# Changing a minibinder against a 2Fe-2S ferredoxin-type protein

The target is a 2Fe-2S ferredoxin-type domain-containing protein from Alphaproteobacteria.

Target sequence: MTSVPLIFRQSDGSETPVEVQSGRTVMEAAVMAGIPGIEGECGGSLSCATCHVYAPEGFEAPGDYEADMLDFAESPRRETSRLSCQIKVMPELAGTVFEVPA

Starting binder sequence: NSQRARRRGGNLLADVTVRVRGHVVEQTISAPIREVRRARRSRAAMERLAKRAIRREMRAIQRQFRPVRSLRDHHEIMMERHRLVMRAFLNQ

Co-folded model of the target and the binder:
């Protein structure tokens, strides 16, 4: 059973390291850690877009449903935009930095 | 599924009802009439306007989605709501 370190970067540059069990989502990690700007109200259901994050350059692209829903996010869409509820935490993500939109 | 448009105070209000597999979502989505008229110039402009109008109501929308647990159902509800808002705005 593997705990995976992730980093959430706020728009002011501050970083919060979070440990999360492999198999959970990036959104779950953020909500459990109380990361400002990422809410758990939708439960990962793609309806809120409040779990919007910017992933590292070159990160895997969103699927079709997620891509459609990203256009409804309150924060600006970028090429690196993802809904964090759709990113499964795996050991390969250790040390990955997700930027929280302003 | 149903939609209805009405005008109030310089705004166009789209009252939409979406039904997907036993879930019922009702919402009023509004936009300034001037923006709606401007967006009629192209479908793409109208799509962007409708998305912005829906975004402004996302918190209220989220509360109605709390019982909906399926990704497919959420997606279908959101896309259908967008379609109904588009229809309401384009008919003005």
């Amino acid at each position: 059973m593997t705990s995976v370190p992730l980093i959430f970067r706020q728009s002011d540059g501050s970083e919060t390291p979070v440990e999360v069990q492999s198999g959970r989502t990036v959104m779950e990690a953020a909500v459990m850690a109380g990361i400002p700007g990422i809410e758990g109200e939708c439960g990962g259901s793609l309806s809120c877009a409040t779990c919007h994050v910017y992933a590292p350059e070159g990160f895997e692209a969103p699927g079709d449903y997620e891509a459609d829903m990203l256009d409804f996010a309150e924060s600006p869409r970028r090429e690196t935009s993802r809904l964090s509820c759709q990113i499964k935490v795996m050991p390969e993500l250790a040390g990955t930095v997700f930027e929280v939109p302003a | 599924n149903s939609q209805r448009a009405r005008r109030r105070g310089g705004n166009l209000l789209a009252d939409v009802t979406v039904r997907v597999r036993g879930h019922v979502v009702e919402q009023t989505i509004s936009a300034p009439i001037r923006e709606v008229r401007r967006a009629r110039r192209s479908r793409a402009a109208m799509e962007r306007l409708a998305k912005r109008a829906i975004r402004r109501e996302m918190r209220a929308i989220q509360r109605q989605f709390r019982p909906v647990r399926s990704l497919r159902d959420h997606h279908e509800i959101m896309m259908e709501r967008h379609r109904l808002v588009m229809r309401a705005f384009l008919n003005q």

Every structure and binding outcome described here is computed, not measured.

## Mutant 1

We change binder leucine 71 to isoleucine and histidine 75 to isoleucine, both in helix 3. Their contacts are unknown because the starting design cannot be placed reliably on the target. Predicted affinity is lower, and placement stays uncertain. Isoleucine branches close to the backbone and may suit this helix poorly.

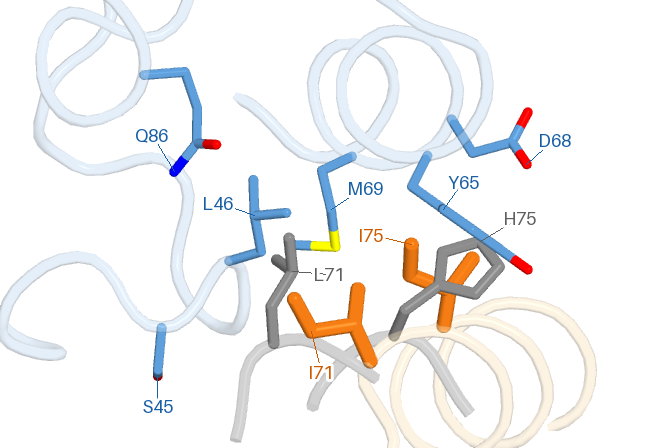
Leucine 71 to isoleucine and histidine 75 to isoleucine, with old side chains gray, new ones orange, and target residues including Tyr65 and Asp68 blue. Only one of the repeated predictions is pictured each time, with dashes for its possible hydrogen bonds; only those that persist from model to model count as bonds in the text.

## Mutant 2

Next come binder glycine 9 to arginine, in a loop, and arginine 34 to serine, in helix 1, neither with known partners. Predicted affinity is essentially unchanged. No dependable binding mode emerges, and the starting design remains the current lead.

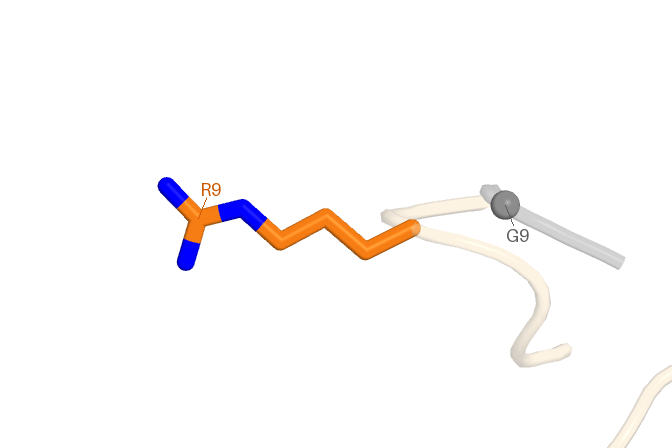
Glycine 9 to arginine, with no target residue close enough to draw.

## Mutant 3

This mutant changes binder arginine 59 to asparagine in helix 2 and methionine 79 to lysine in helix 3. The result is a predicted loss. With neither version reliably placed, contacts cannot explain it.

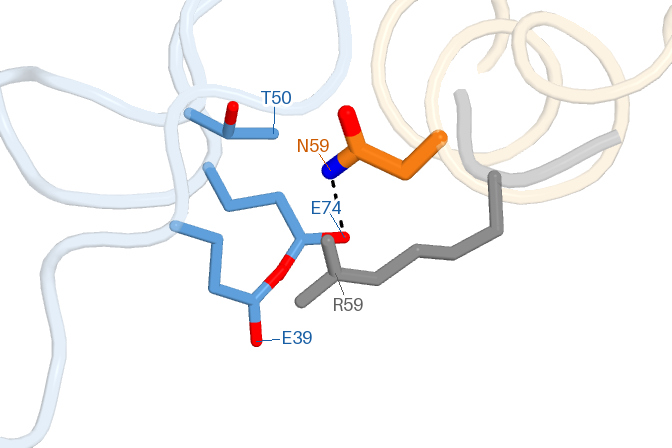
Arginine 59 to asparagine, with target Glu39, Thr50 and Glu74.

## Mutant 4

Binder histidine 75 to leucine is the only change, again without known contacts. The mutant is expected to be a weaker binder. Its placement is uncertain, but leucine suits helices well, so losing histidine's polar ring may be the cause.

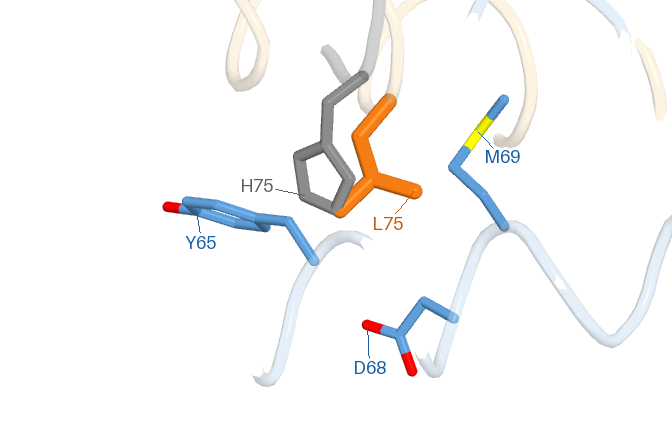
Histidine 75 to leucine, with target Tyr65, Asp68 and Met69.

## Mutant 5

In binder helix 2, arginine 56 to lysine keeps the positive charge. Predicted affinity holds steady. The binding mode is still unresolved, and the change is not kept.

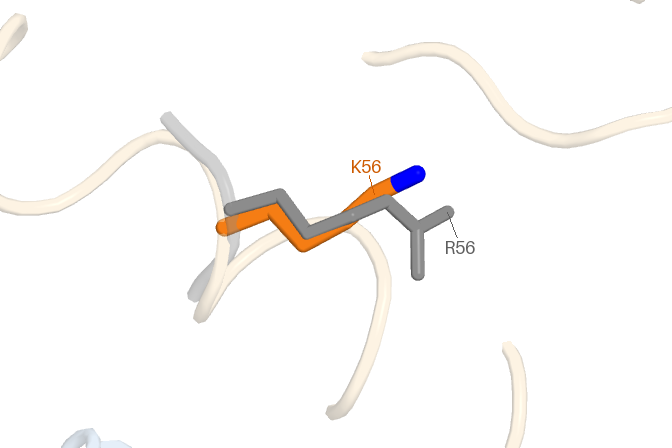
Arginine 56 to lysine, with no target residue near enough to show.

## Mutant 6

Binder helix 3 takes arginine 72 to methionine and methionine 78 to tryptophan. Predicted affinity is lower. The pair removes a charge and adds bulk, but without a trustworthy complex the cause is unclear.

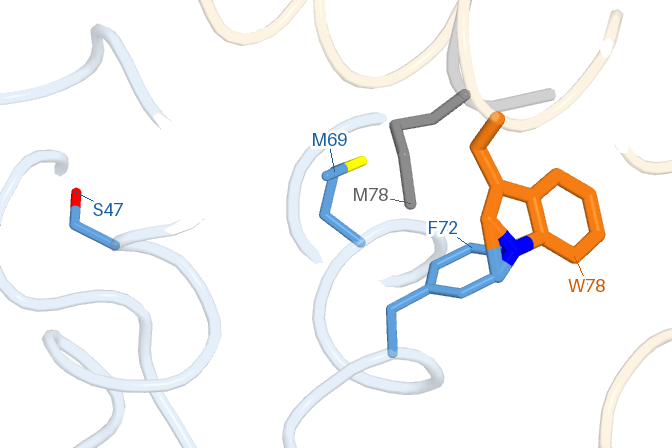
Methionine 78 to tryptophan, with target Ser47, Met69 and Phe72.

## Mutant 7

Still on the starting design, we change binder leucine 71 to tyrosine. This brings a predicted loss. The larger side chain may be hard to accommodate, though there are no reliable contacts to confirm that.

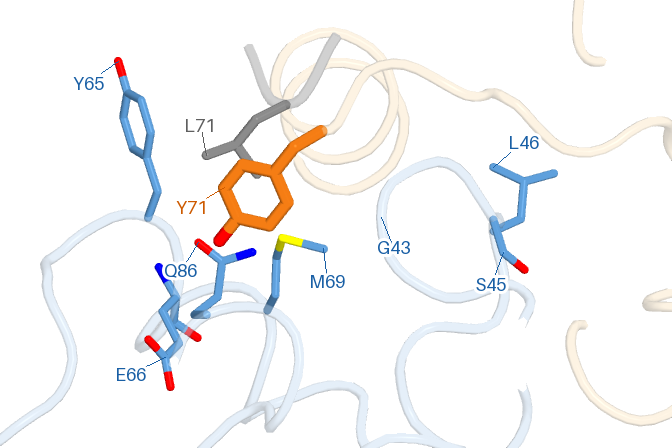
Leucine 71 to tyrosine, with target Leu46, Tyr65, Glu66 and Gln86.

## Mutant 8

Binder phenylalanine 65 to methionine, in the loop after helix 2, accompanies histidine 74 to methionine in helix 3. Neither old residue has known partners. The modelled interface improves, and this mutant becomes the current lead.

The binder now has a credible placement. Its Met74 rests against target Ser47 and Met69, while its Met65 makes no lasting contact. A flexible nonpolar side chain plausibly fits that patch better than histidine, although neither change is tested alone.

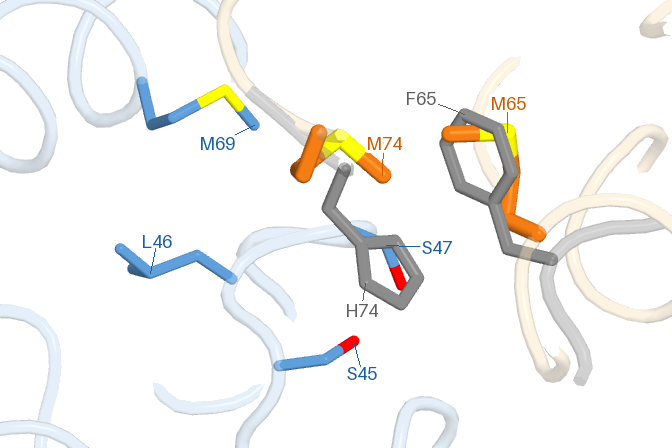
Phenylalanine 65 to methionine and histidine 74 to methionine, with target Ser45, Leu46, Ser47 and Met69.

## Mutant 9

In the same binder loop, we change methionine 65 to leucine and proline 67 to glycine. Neither old residue touches the target consistently. Predicted affinity is much higher, and both changes are carried forward.

The backbone of binder Gly67 hydrogen-bonds to target Ser45, and binder Val68 forms a backbone-to-backbone hydrogen bond with target Leu46. Binder Met58 and Leu71 also gain packing against target Ala49 and Gln86, respectively. Glycine is flexible and has the backbone NH that proline lacks, which may let the two loops align. Binder Leu65 makes no steady contact but could contribute indirectly.

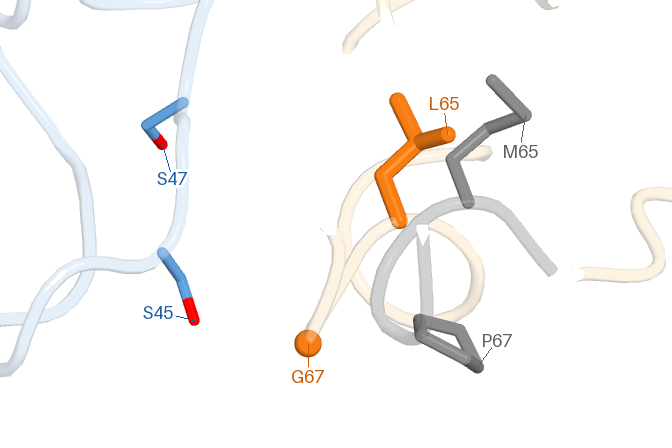
Methionine 65 to leucine and proline 67 to glycine, with target Ser45 and Ser47.

## Mutant 10

Binder arginine 81 to isoleucine alters a helix 3 residue with no stable target contact. There is a predicted gain, making this the current lead.

Ile81 has no steady partner either, but contacts shift elsewhere. Binder Met58 reaches target Phe72, binder Gln62 hydrogen-bonds to the target Cys48 backbone, and the binder Arg66 backbone bonds to target Ser45. Meanwhile, binder Leu71 and His75 lose packing with target Met69, as does binder Met79 with target Asp68. The change may act by adjusting how the helices sit.

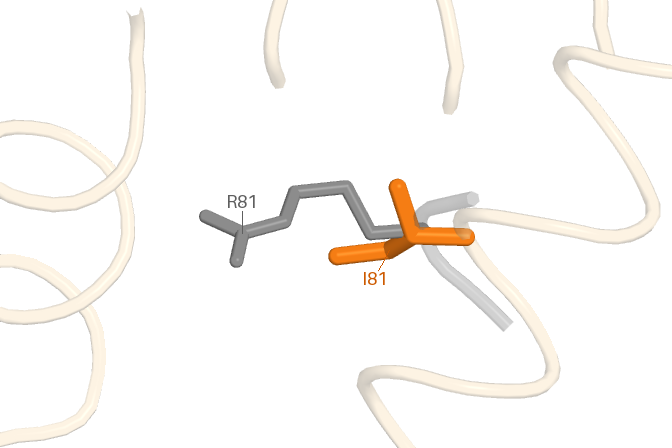
Arginine 81 to isoleucine, with no target residue within drawing range.

## Mutant 11

We change binder glutamine 62 to valine in helix 2. The glutamine lies against target Ser47 and Ala49 and hydrogen-bonds to the backbone of Cys48 and Ala49. Predicted affinity is about the same, so the current lead stays.

Valine only grazes target Ser47 and Ala49. A new hydrogen bond from binder Arg55 to the target Ala73 backbone may offset the lost bonds.

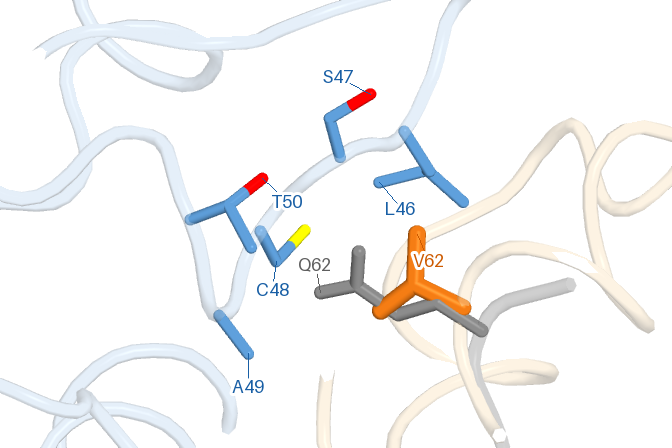
Glutamine 62 to valine, with target Ser47, Cys48 and Ala49.

## Mutant 12

Binder leucine 71 to tyrosine returns, now with the leucine nestled against target Tyr65, Glu66 and Gln86. The modelled interface deteriorates sharply.

Tyrosine keeps those partners and adds target Leu46. However, binder Arg59 loses packing with target Glu74, and binder Gln62 loses its Ser47 packing and Ala49 hydrogen bond on the target. Despite new packing on target Cys48 and Asp68, the bulky ring probably pushes the binder out of its preferred position.

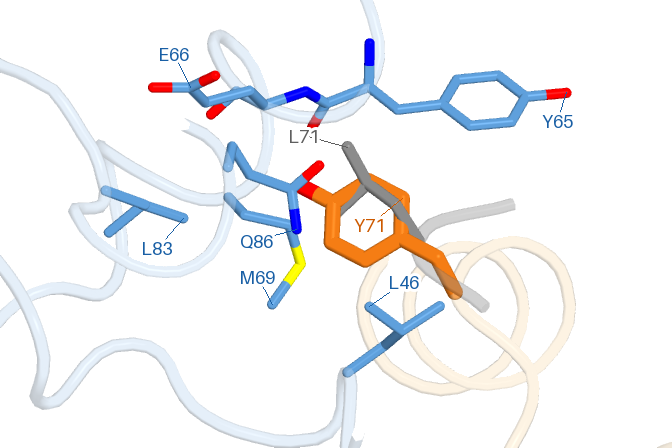
Leucine 71 to tyrosine, with target Leu46, Tyr65, Glu66 and Gln86.

## Mutant 13

We combine binder arginine 59 to threonine with methionine 79 to arginine. Arg59 forms salt bridges with target Glu39 and Glu74, while Met79 leans on target Phe72. This mutant is expected to be a weaker binder.

Thr59 manages only a hydrogen bond to target Glu74, and Arg79 finds no steady partner. Either the lost charge pairing or the lost packing could be responsible.

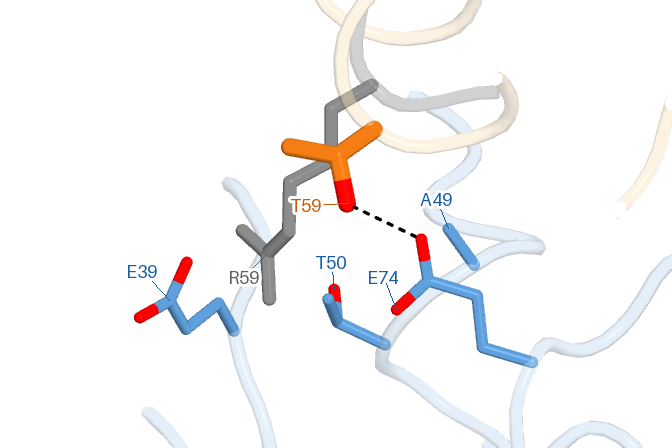
Arginine 59 to threonine, with target Glu39 and Glu74.

## Mutant 14

Binder glutamine 62 to tyrosine replaces the amide that bonds to the backbone of target Cys48 and Ala49. Predicted affinity is lower.

The ring contacts target Ser47, Cys48 and Ala49 without those hydrogen bonds, and binder Arg66 loses its backbone bond to target Ser45. Since the smaller valine is tolerated, bulk is a likelier cause than the missing amide alone.

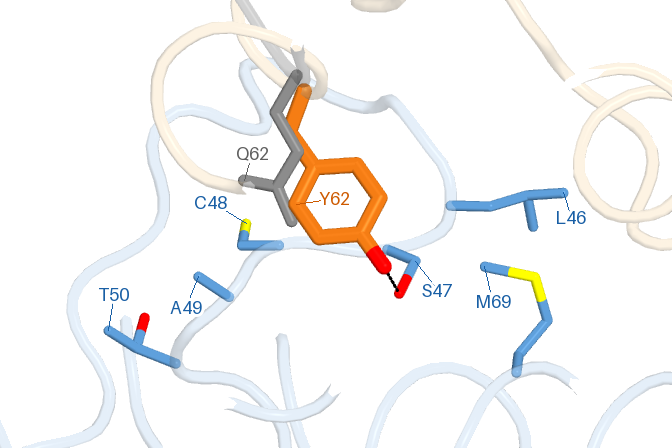
Glutamine 62 to tyrosine, with target Ser47, Cys48 and Ala49.

## Mutant 15

Binder methionine 79 to arginine now appears alone, replacing a side chain that touches target Phe72. Predicted affinity barely moves, and the current lead is retained.

Arg79 again has no lasting contact, while binder Gln62 gains packing on target Cys48. By inference, the predicted loss in mutant 13 comes mainly from replacing Arg59.

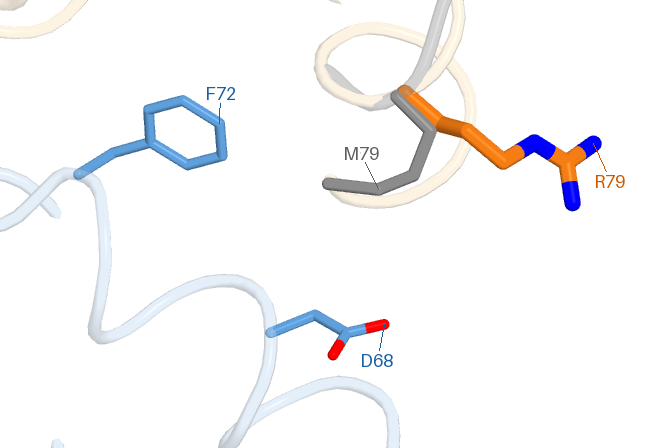
Methionine 79 to arginine, with target Asp68 and Phe72.

## Mutant 16

Binder arginine 69 to lysine changes a loop residue that hydrogen-bonds to the target Gly43 backbone. The modelled interface is about as good as before, and the change is not adopted.

Lysine merely brushes the target loop from Gly43 to Leu46, suggesting that arginine's bond contributes little.

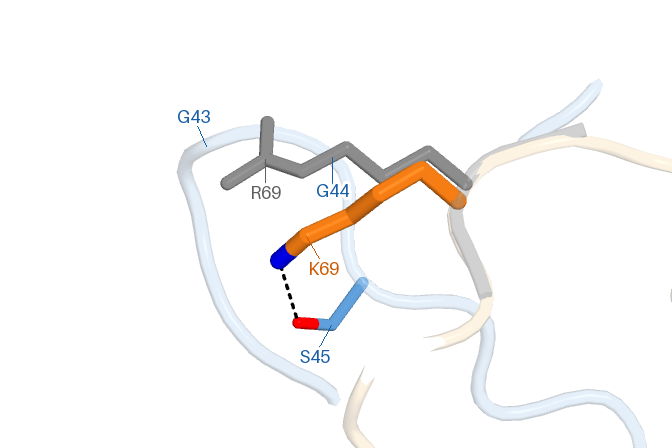
Arginine 69 to lysine, with target Gly43, Gly44 and Ser45.

## Mutant 17

We apply binder leucine 71 to isoleucine and histidine 75 to isoleucine to the current lead. Leu71 touches target Tyr65, Glu66 and Gln86. His75 sits against target Tyr65 and Asp68, hydrogen-bonding to the latter. The predicted loss is large.

The binder can no longer be placed reliably. Losing the polar bond and crowding the helix with branched side chains may both contribute, consistent with mutants 1 and 4.

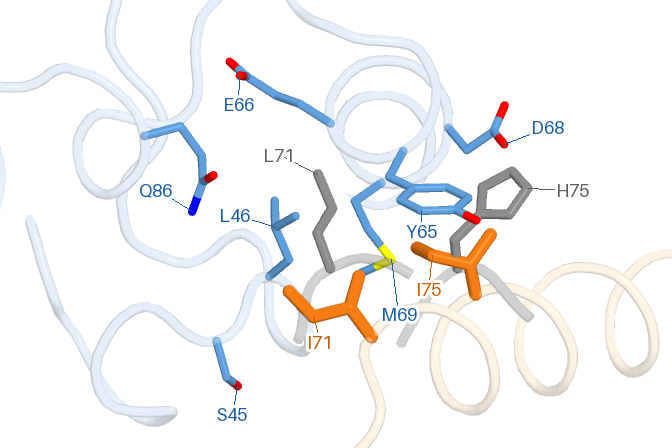
Leucine 71 to isoleucine and histidine 75 to isoleucine, with target Tyr65, Glu66, Asp68 and Gln86.

## What the predictions favor

The best design is mutant 10, expected to be a much stronger binder than the start. It carries phenylalanine 65 to leucine, proline 67 to glycine, histidine 74 to methionine and arginine 81 to isoleucine.

Final binder sequence: NSQRARRRGGNLLADVTVRVRGHVVEQTISAPIREVRRARRSRAAMERLAKRAIRREMRAIQRQLRGVRSLRDMHEIMMEIHRLVMRAFLNQ

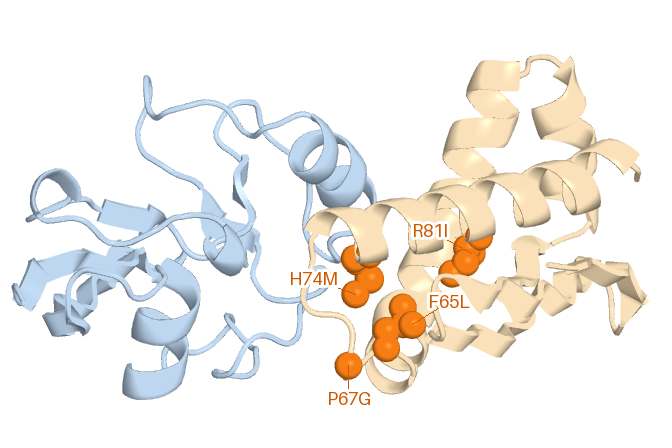
The final complex, with the target pale blue, the binder pale orange and side chains that differ from the start as orange spheres.

The predictions favor nonpolar side chains over target Leu46, Met69 and Phe72, supplied by binder Ile54, Met58, Met74 and Met78. Around this patch, positive charges meet acidic residues: binder Arg59 pairs with target Glu39 and Glu74, binder Lys51 with target Asp71, and binder Arg66 with target Glu41.

They also favor a binder loop, here containing Leu65 and Gly67, whose backbone bonds to target Ser45 and Leu46. In binder helix 3, leucine at 71 and histidine at 75 suit the surface around target Tyr65 and Asp68, and isoleucine at 81 appears to help indirectly.

The binder tolerates valine at 62, lysine at 69 and arginine at 79. The predictions argue against tyrosine at 62 or 71, a short neutral residue at 59, and an aliphatic replacement for His75.